# Reading a nanobody interface through its substitutions

The target is a SpoIIAA-like protein from Flexibacter flexilis DSM 6793: MSQFKVSYDQEHFFIRAETVGFLSHEMYAEGWAQVVQLFEKHPACHRLLIVVIDGKIIPTENQHVFVDDFLPKIQTVMHGRTLKYARVIHGDLFNKISTQNLYKQIQDRLPNVTLKDFDAEENAIEWLDQL

The starting binder is a 118-residue nanobody (VHH): QVKLEESGGGLVQAGGSLRLSCAASGSTFGILENGWFRQAPGKEREFVADILVSKGRTYYADSVKGRFTIYRDNYKNTVYLQMNSLKPEDTAVYYCNAYLRSSDESYWGQGTQVTVSS

In silico complex, binder last:
């Protein structure tokens, strides 16, 4: 079952998004809209964790949603700060490599984002807790 | 249900100091975070400082680090911003913000003007 769940972690003060499987364009766009809404609710927050479970190659359509539509909105709600963006990718080796390669190319194009990949959610949270 | 009221703004010469206060009243249970933001004329609102209430952890914009200190009096439900070594570039309306766990909402104050003259 595909899903995109978003929440605010009140213990460690970051926004967490979890995705499972293939996401339709509509589900992907709605999920990122929820992330923006949470940043609007938490204007002091500049930290995001995304956990990708059994992810597939992200279609070009969904890449455009993230890079062109939602990342500028997220950068606006940073109020001049750099987004600290942690990713945890679960899945087989081919999915993991493919997802990491795509996000690396996006990272190279997007100023004002500090992106880091992790094998385990605990390590990502530890990194997000650093000042 | 929560009202935030800023005070302590005013006119000060460069190099001077001011302390801003932001008092919370109403249903203030579970304030988790307080922040200070500022907006100069013709510019977008920018982050200044925040404090995580339970942990006391603070974070500052690079432009104010070492000059400004955010702190909180939990008994009074009041967050402060001590501003030292003020520069003309610090001139702005300063807004406080509070996030409440109980309502899952952020609240903003009305703003207080800080003007730093040369």
């Amino acid at each position: 079952m595909s899903q995109f769940k978003v929440s605010y972690d009140q213990e460690h003060f970051f926004i967490r998004a979890e995705t499972v499987g293939f996401l339709s364009h509509e589900m992907y766009a709605e999920g990122w809209a929820q992330v923006v809404q949470l940043f609007e609710k938490h204007p002091a927050c500049h930290r995001l964790l995304i956990v990708v479970i059994d992810g597939k190659i992200i279609p070009t359509e969904n890449q455009h949603v993230f890079v062109d539509d939602f990342l500028p909105k997220i950068q606006t709600v940073m109020h001049g700060r750099t987004l600290k963006y942690a990713r945890v990718i679960h899945g087989d080796l081919f999915n993991k490599i493919s997802t990491q390669n795509l996000y690396k190319q996006i990272q190279d194009r997007l100023p004002n984002v500090t992106l880091k990949d992790f094998d385990a959610e605990e390590n990502a949270i530890e990194w997000l807790d650093q000042l | 249900q929560v009202k935030l009221e800023e005070s302590g703004g005013g006119l000060v010469q460069a190099g001077g100091s001011l302390r801003l206060s932001c008092a919370a009243s109403g249903s203030t249970f579970g304030i988790l975070e307080n922040g200070w933001f500022r907006q100069a004329p013709g510019k977008e609102r920018e982050f200044v400082a925040d404090i995580l209430v339970s942990k006391g952890r603070t974070y500052y914009a690079d432009s104010v680090k070492g000059r400004f200190t955010i702190y909180r009096d939990n008994y009074k439900n009041t967050v402060y911003l001590q501003m030292n070594s003020l520069k003309p570039e610090d001139t702005a309306v300063y807004y406080c913000n509070a996030y409440l766990r109980s309502s899952d909402e952020s609240y903003w104050g009305q703003g207080t003007q800080v003007t730093v003259s040369s």

Residues are numbered sequentially along each chain, not by an antibody scheme. Every structure and every effect on binding described here comes from computation rather than experiment.

The site consists mostly of target loops, with some strand and helix. The binder's CDR1 and CDR2 meet target Phe13, and CDR2 also reaches Arg81, Asp129 and Leu131. CDR3 lies along target Tyr8, Gln10, Lys41 and His42, while the framework covers Pro43, Ala44 and His79.

Each variant is built on, and compared with, the working design: the best so far, initially the starting binder. Substitutions are carried forward only when they improve the prediction.

## 1. Y59R

Y59R would impair recognition of the target: true? True, recognition is predicted to suffer. Binder Tyr59, in CDR2, rests against target Arg81. Arginine instead touches Leu131 and brings its positive charge close to target Arg47. Repulsion probably outweighs the salt bridge that binder Arg57 gains with Asp129.

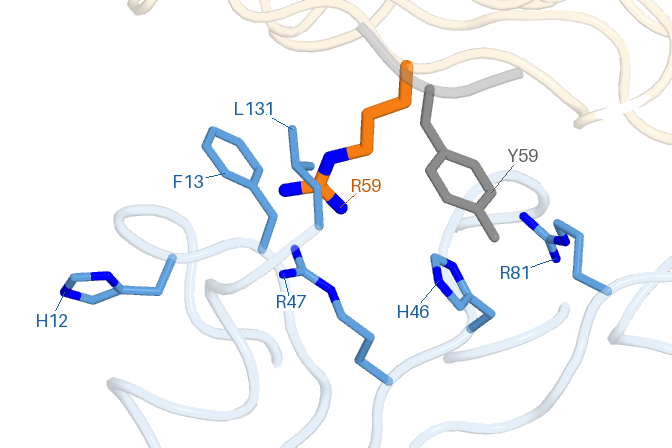
Y59R near target Arg47, Arg81 and Leu131, with the old side chain gray, the new one orange and target residues blue. Dashes in these pictures mark polar contacts in a single prediction; only those that persist from model to model count as bonds in the text.

## 2. R57D

How should R57D rank against the working design? Level with it in predicted binding. Binder Arg57, in CDR2, hydrogen-bonds to the backbone of target Asp129 and leans on Leu131. Aspartate makes no lasting contact, while binder Ser106 settles closer to target Lys41. The arginine's contacts seem to bring little net benefit.

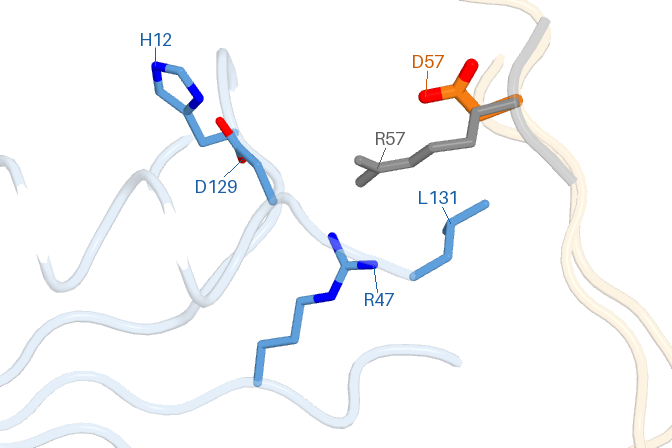
R57D with target Arg47, Asp129 and Leu131.

## 3. Y99S, R101D and S106R

True or false: together, Y99S, R101D and S106R change binding very little. False; predicted binding deteriorates sharply. In CDR3, binder Tyr99 touches target Tyr8 and His42, Tyr99 and Arg101 both hydrogen-bond to Gln10, and Ser106 bonds to the Lys41 backbone. The variant has no reliable modelled placement, and no single substitution can be blamed.

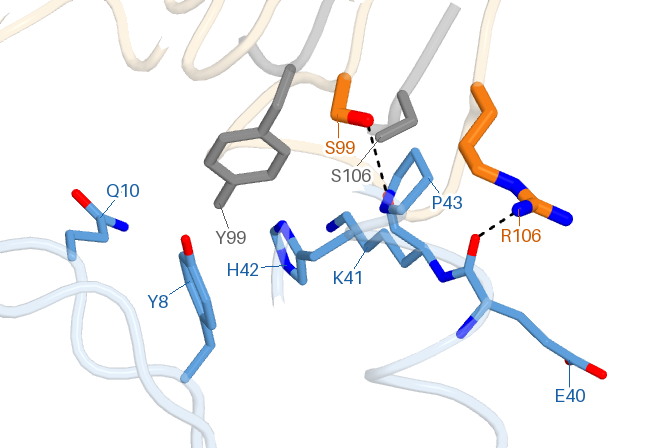
S106R and Y99S with target Tyr8, Gln10, Lys41 and His42.

## 4. R101K

If we introduce R101K, does binding go down? No, it is predicted to hold steady. Lysine, also long and positive, keeps the arginine's hydrogen bond and packing with target Gln10. Elsewhere, binder Phe47 reaches target Ala44 and binder Arg57 pairs with Asp129, while binder Tyr99 leaves Tyr8.

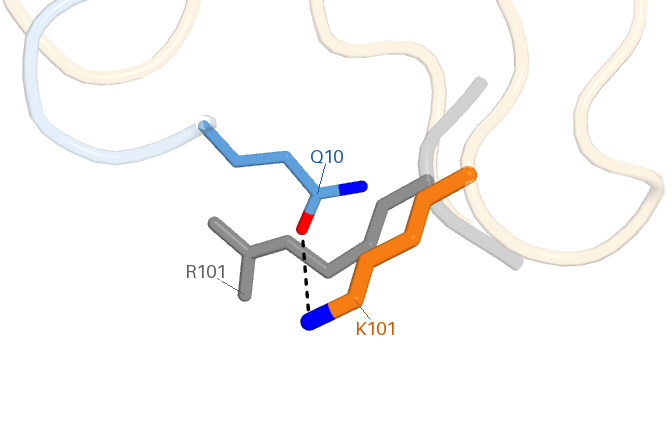
R101K beside target Gln10.

## 5. Y99F

Is predicted binding lower or higher after Y99F? Neither; it is essentially the same. Without the hydroxyl, binder residue 99 loses its hydrogen bond to target Gln10. It also leaves Tyr8, but its ring stays against His42, which suggests that the ring is the useful part.

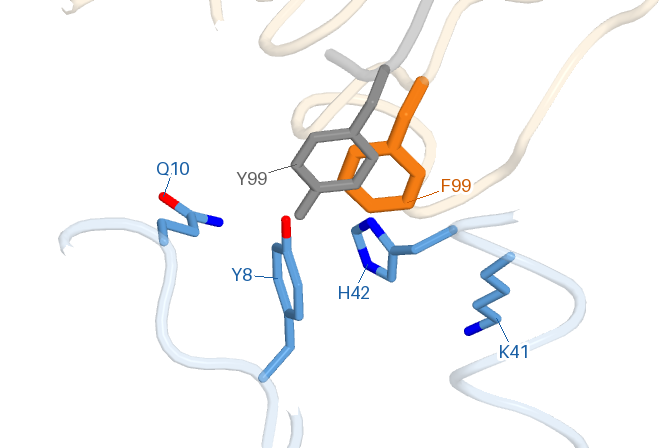
Y99F among target Tyr8, Gln10, Lys41 and His42.

## 6. Y99K

Should we expect Y99K to boost binding? No, expect a steep decline, with no dependable model of the complex. Lysine removes the ring that both tyrosine and phenylalanine lay against target His42. A flexible, positive chain is probably a poor replacement, especially near target Lys41.

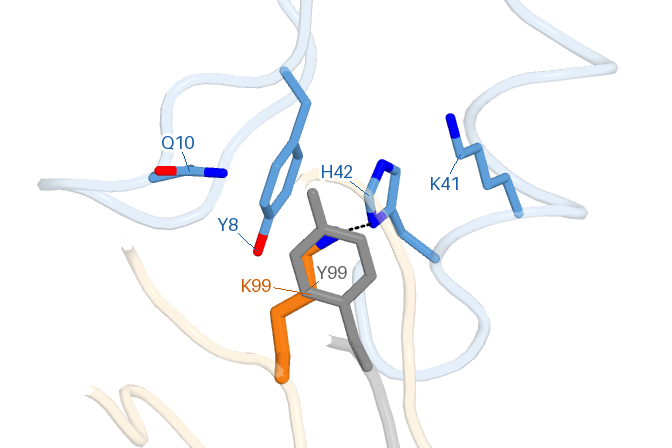
Y99K among target Tyr8, Gln10, Lys41 and His42.

## 7. F29S, E33A and S106D

F29S, E33A and S106D together would impair recognition: true? True, and the predicted loss is large. In CDR1, binder Phe29 has no stable target contact, whereas Glu33 hydrogen-bonds to target Tyr8 and touches Phe13. Binder Ser106 holds the Lys41 backbone. The variant cannot be placed with confidence, so any of the three changes could be responsible.

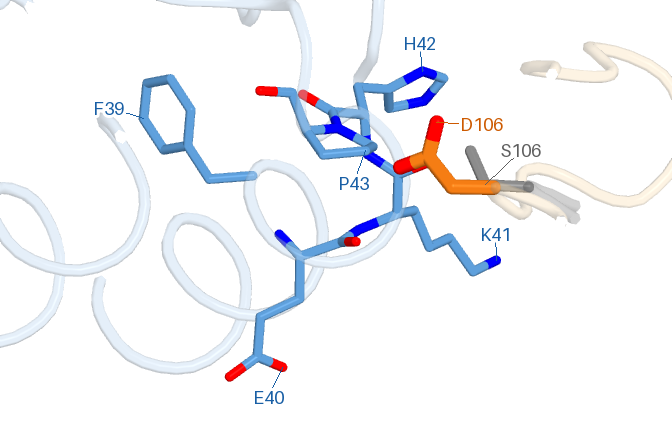
S106D, with the variant laid onto the earlier design's pose, near target Glu40, Lys41, His42 and Pro43.

## 8. R101L

Where should R101L rank against the working design? About level in predicted binding. Leucine cannot hydrogen-bond to target Gln10 and only grazes it. Binder Tyr99 also loses Gln10 and Tyr8, while binder Phe47 and Ser106 add packing with Ala44 and Lys41, respectively. As with Y99F, hydrogen bonds to Gln10 appear dispensable.

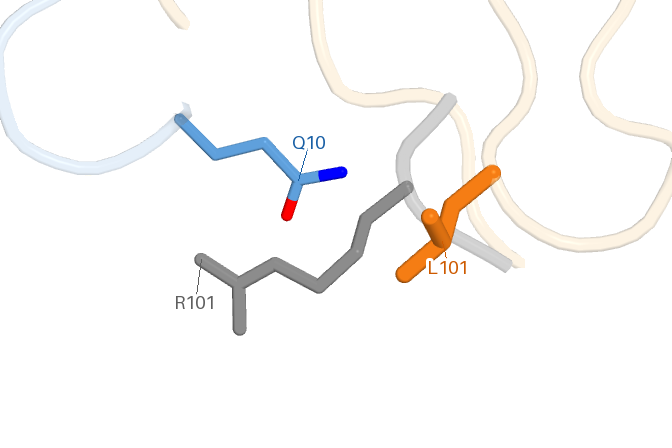
R101L beside target Gln10.

## 9. D50S

True or false: D50S changes binding very little. False; predicted binding improves. Binder Asp50, in CDR2, sits against target Ala44. Serine only brushes it and binder Tyr99 loses Tyr8, so the contacts do not explain the gain. Possibly it is costly to bury a carboxylate beside a methyl group, and a small neutral residue avoids that cost. D50S joins the working design.

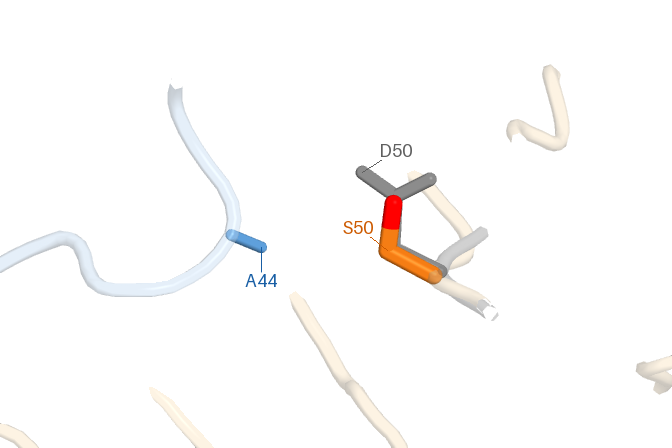
D50S beside target Ala44.

## 10. L52I, V53I and R57W

If we introduce L52I, V53I and R57W, does binding go down? No, the prediction goes up, and all three CDR2 substitutions are kept. Binder Ile52 touches target Phe13 as leucine did, and residue 53 makes no consistent contact before or after. Binder Arg57 bonds to the Asp129 backbone but, in the design carrying Ser50, lies near the like-charged target Arg47. Tryptophan removes that charge and rests on Asp129.

Binder Leu32 also gains contact with Phe13, while binder Tyr59 loses a hydrogen bond to Arg47 and binder Asn97 eases off Pro43. Relief of repulsion is plausible, but this variant cannot apportion the credit.

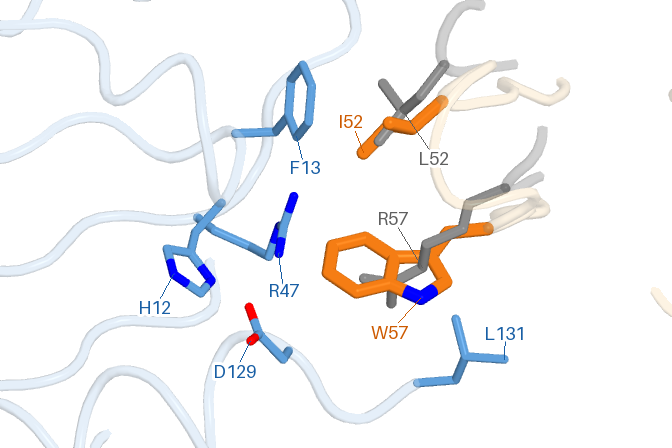
R57W and L52I with target Phe13, Arg47, Asp129 and Leu131.

## 11. N97M

Is binding lower or higher after N97M? Neither, according to the prediction. Binder Asn97, in CDR3, only skims target Pro43, whereas methionine lies against it. The added nonpolar contact brings no clear benefit, so Asn97 stays.

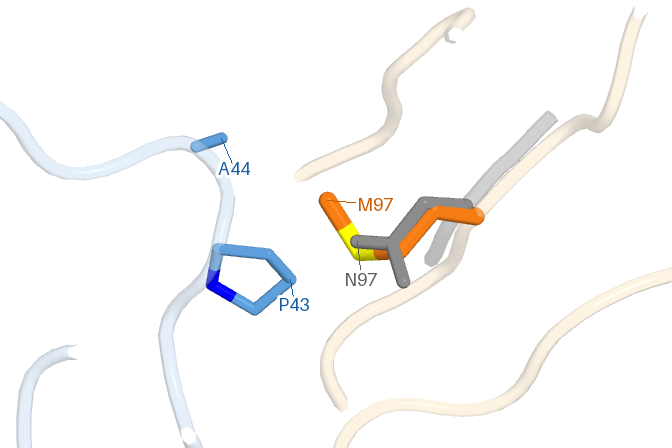
N97M near target Pro43 and Ala44.

## 12. S54P

Should we expect S54P to boost binding? Yes, a boost is predicted, and the working design takes on Pro54. Binder Ser54, in CDR2, hardly reaches target Phe13. Proline sets its compact ring against that aromatic side chain and may also steady the loop.

Other contacts shift too. Binder Glu33 gives up Phe13 and hydrogen-bonds to His42, Ser50 meets Ala44, and Trp57 meets Arg47, while binder Arg101 loses its packing with Gln10.

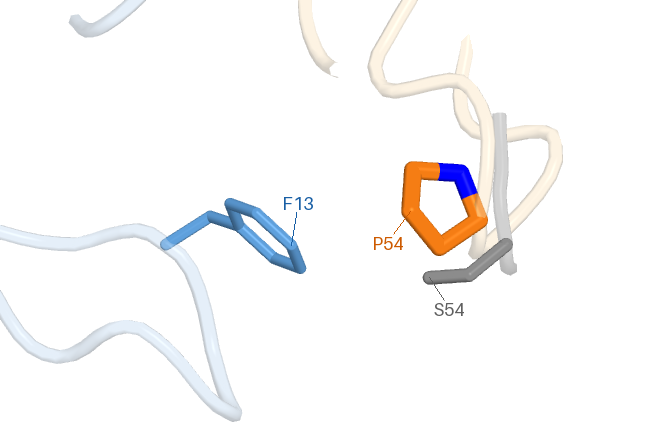
S54P beside target Phe13.

## 13. L32A

L32A would impair recognition: true? Not true; predicted recognition stays steady. Binder Leu32, in CDR1, touches target Phe13, and alanine loses that contact. Binder Ile52, Pro54 and Lys55 may cover Phe13 well enough, and binder Arg101 gains contacts with Gln10 that could compensate. Leu32 is retained.

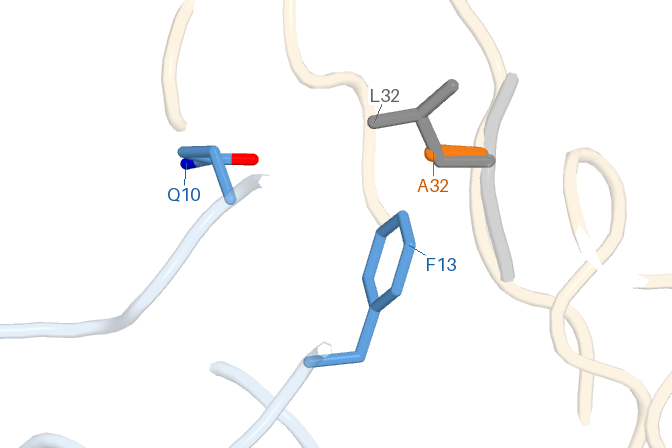
L32A near target Gln10 and Phe13.

## 14. W57R

How should W57R rank against the working design? Below it in predicted binding. Binder Trp57 lies against target Arg47 and Asp129. Arginine regains its bond to the Asp129 backbone and touches Leu131, but gives up Arg47. The binder also loses contacts from Glu33 to His42, Ser50 to Ala44 and Lys55 to Phe13.

This reversal isolates position 57 and supports keeping tryptophan. Since aspartate was no better than arginine earlier, the broad ring probably matters beyond simply removing a positive charge.

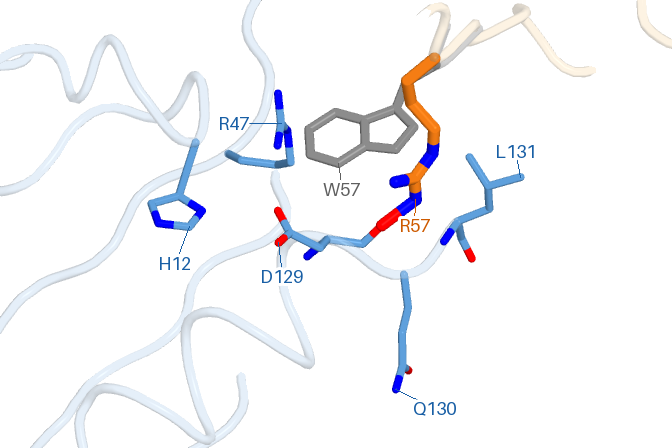
W57R with target Arg47, Asp129 and Leu131.

## 15. S106R

True or false: S106R changes binding very little. False; the modelled binding deteriorates greatly. Arginine keeps the serine's hydrogen bond to the target Lys41 backbone and adds contact with Pro43. However, binder framework residues Arg45 and Phe47 lose their backbone hydrogen bonds with target His79, and binder Glu33 loses His42. Despite some new contacts elsewhere, the long, positive side chain seems to shift the binder out of register.

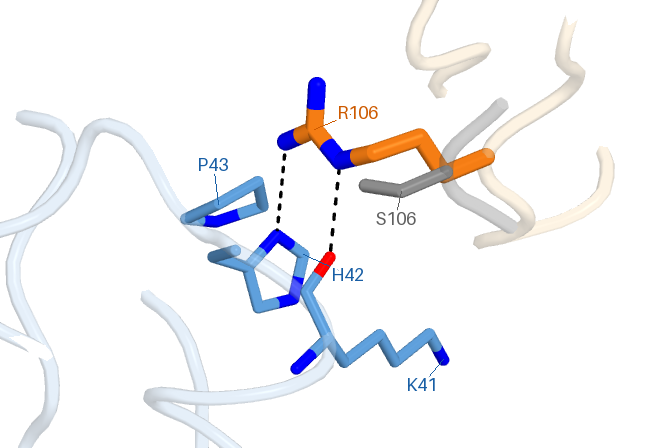
S106R with target Lys41, His42 and Pro43.

## 16. P54W

If we introduce P54W, does binding go down? Yes, it is predicted to drop heavily. Tryptophan still touches target Phe13, but binder Glu33 loses its bond to His42, and binder Tyr99 and Asp104 lose their packing with Lys41. The bulk, or the loss of proline's rigidity, may reposition the binder, with effects reaching CDR3.

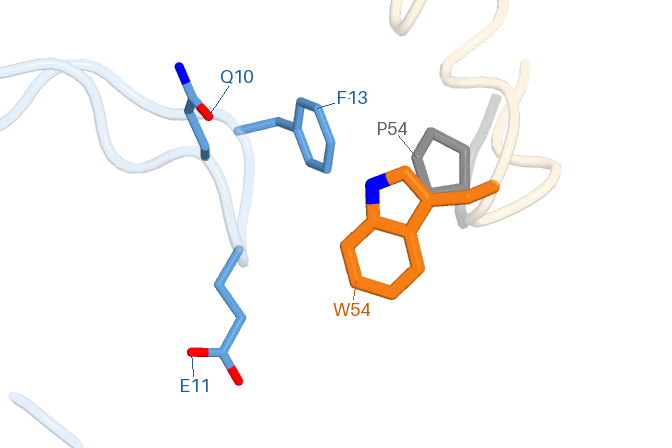
P54W near target Gln10, Glu11 and Phe13.

## 17. L32A, W57R and S106N

Is binding lower or higher after L32A, W57R and S106N? Much lower in the prediction. Binder Ala32 still touches target Phe13, Arg57 trades the tryptophan's packing for a bond to the Asp129 backbone, and Asn106 keeps the Lys41 bond while reaching Pro43. Binder Glu33 loses its bonds to Tyr8 and His42, and binder Phe47 its packing with His79.

Alone, L32A was neutral and W57R unfavorable. The larger loss may come from Asn106 or from the combination.

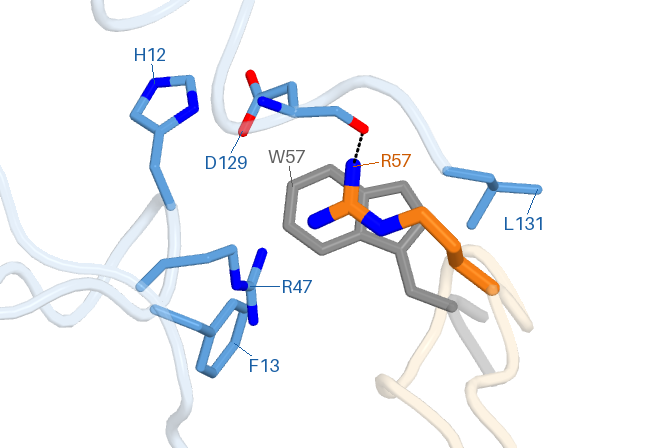
W57R with target Arg47, Asp129 and Leu131.

## 18. L32F, D104E and S106H

Should we expect L32F, D104E and S106H to boost binding? No, expect a large decline. In the working design, binder Leu32 touches target Phe13, Asp104 in CDR3 forms a salt bridge with Lys41, and Ser106 bonds to that lysine's backbone. All three side chains grow, so crowding is possible, but no trustworthy arrangement emerges and their effects cannot be separated.

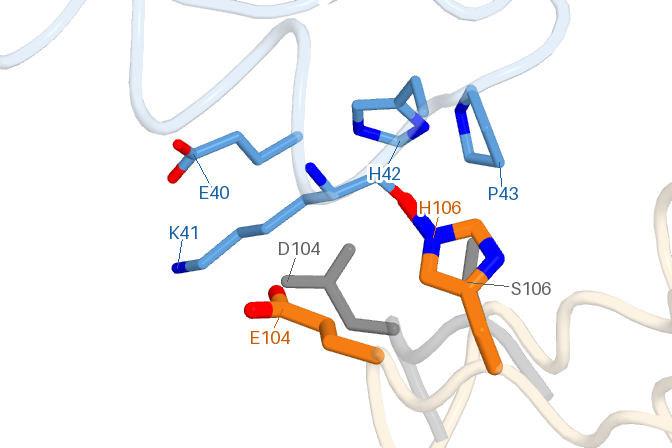
S106H and D104E with target Glu40, Lys41, His42 and Pro43.

## What the target wants from a binder

The best design overall carries D50S, L52I, V53I, S54P and R57W: QVKLEESGGGLVQAGGSLRLSCAASGSTFGILENGWFRQAPGKEREFVASIIIPKGWTYYADSVKGRFTIYRDNYKNTVYLQMNSLKPEDTAVYYCNAYLRSSDESYWGQGTQVTVSS

It is predicted to bind far better than the starting nanobody, with a confidently modelled interface.

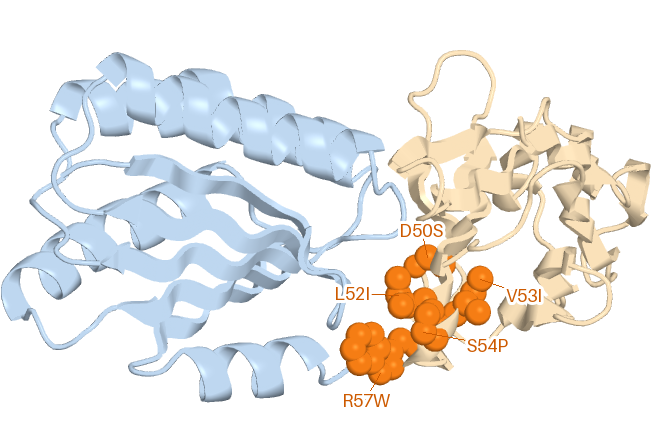
The final complex, with the target pale blue, the binder pale orange and side chains that differ from the start shown as orange spheres.

In the binder's CDR2, the predictions favor small, neutral serine at 50 beside target Ala44, compact proline at 54 against Phe13, and tryptophan at 57 across Arg47 and Asp129. Ile52 and Ile53 accompany these, though their individual value is unknown. In CDR3, the predictions favor an aromatic ring at 99 against target His42 and keeping serine at 106 by the Lys41 backbone. Every variant that replaces Ser106 fares far worse, although only arginine was tried alone.

The modelled interface also rests on binder Glu33 bonding to target Tyr8 and His42, binder Asp104 pairing with Lys41, and framework residues Phe37, Arg45, Phe47 and Trp108 holding Pro43 and His79. None of these was changed on its own. Binder positions 32, 97 and 101 tolerate the single substitutions tried.

The predictions argue against arginine at 57 or 59 near target Arg47, lysine at 99, tryptophan at 54 and arginine at 106. They favor side chains that fit locally while preserving the contacts across the rest of the site.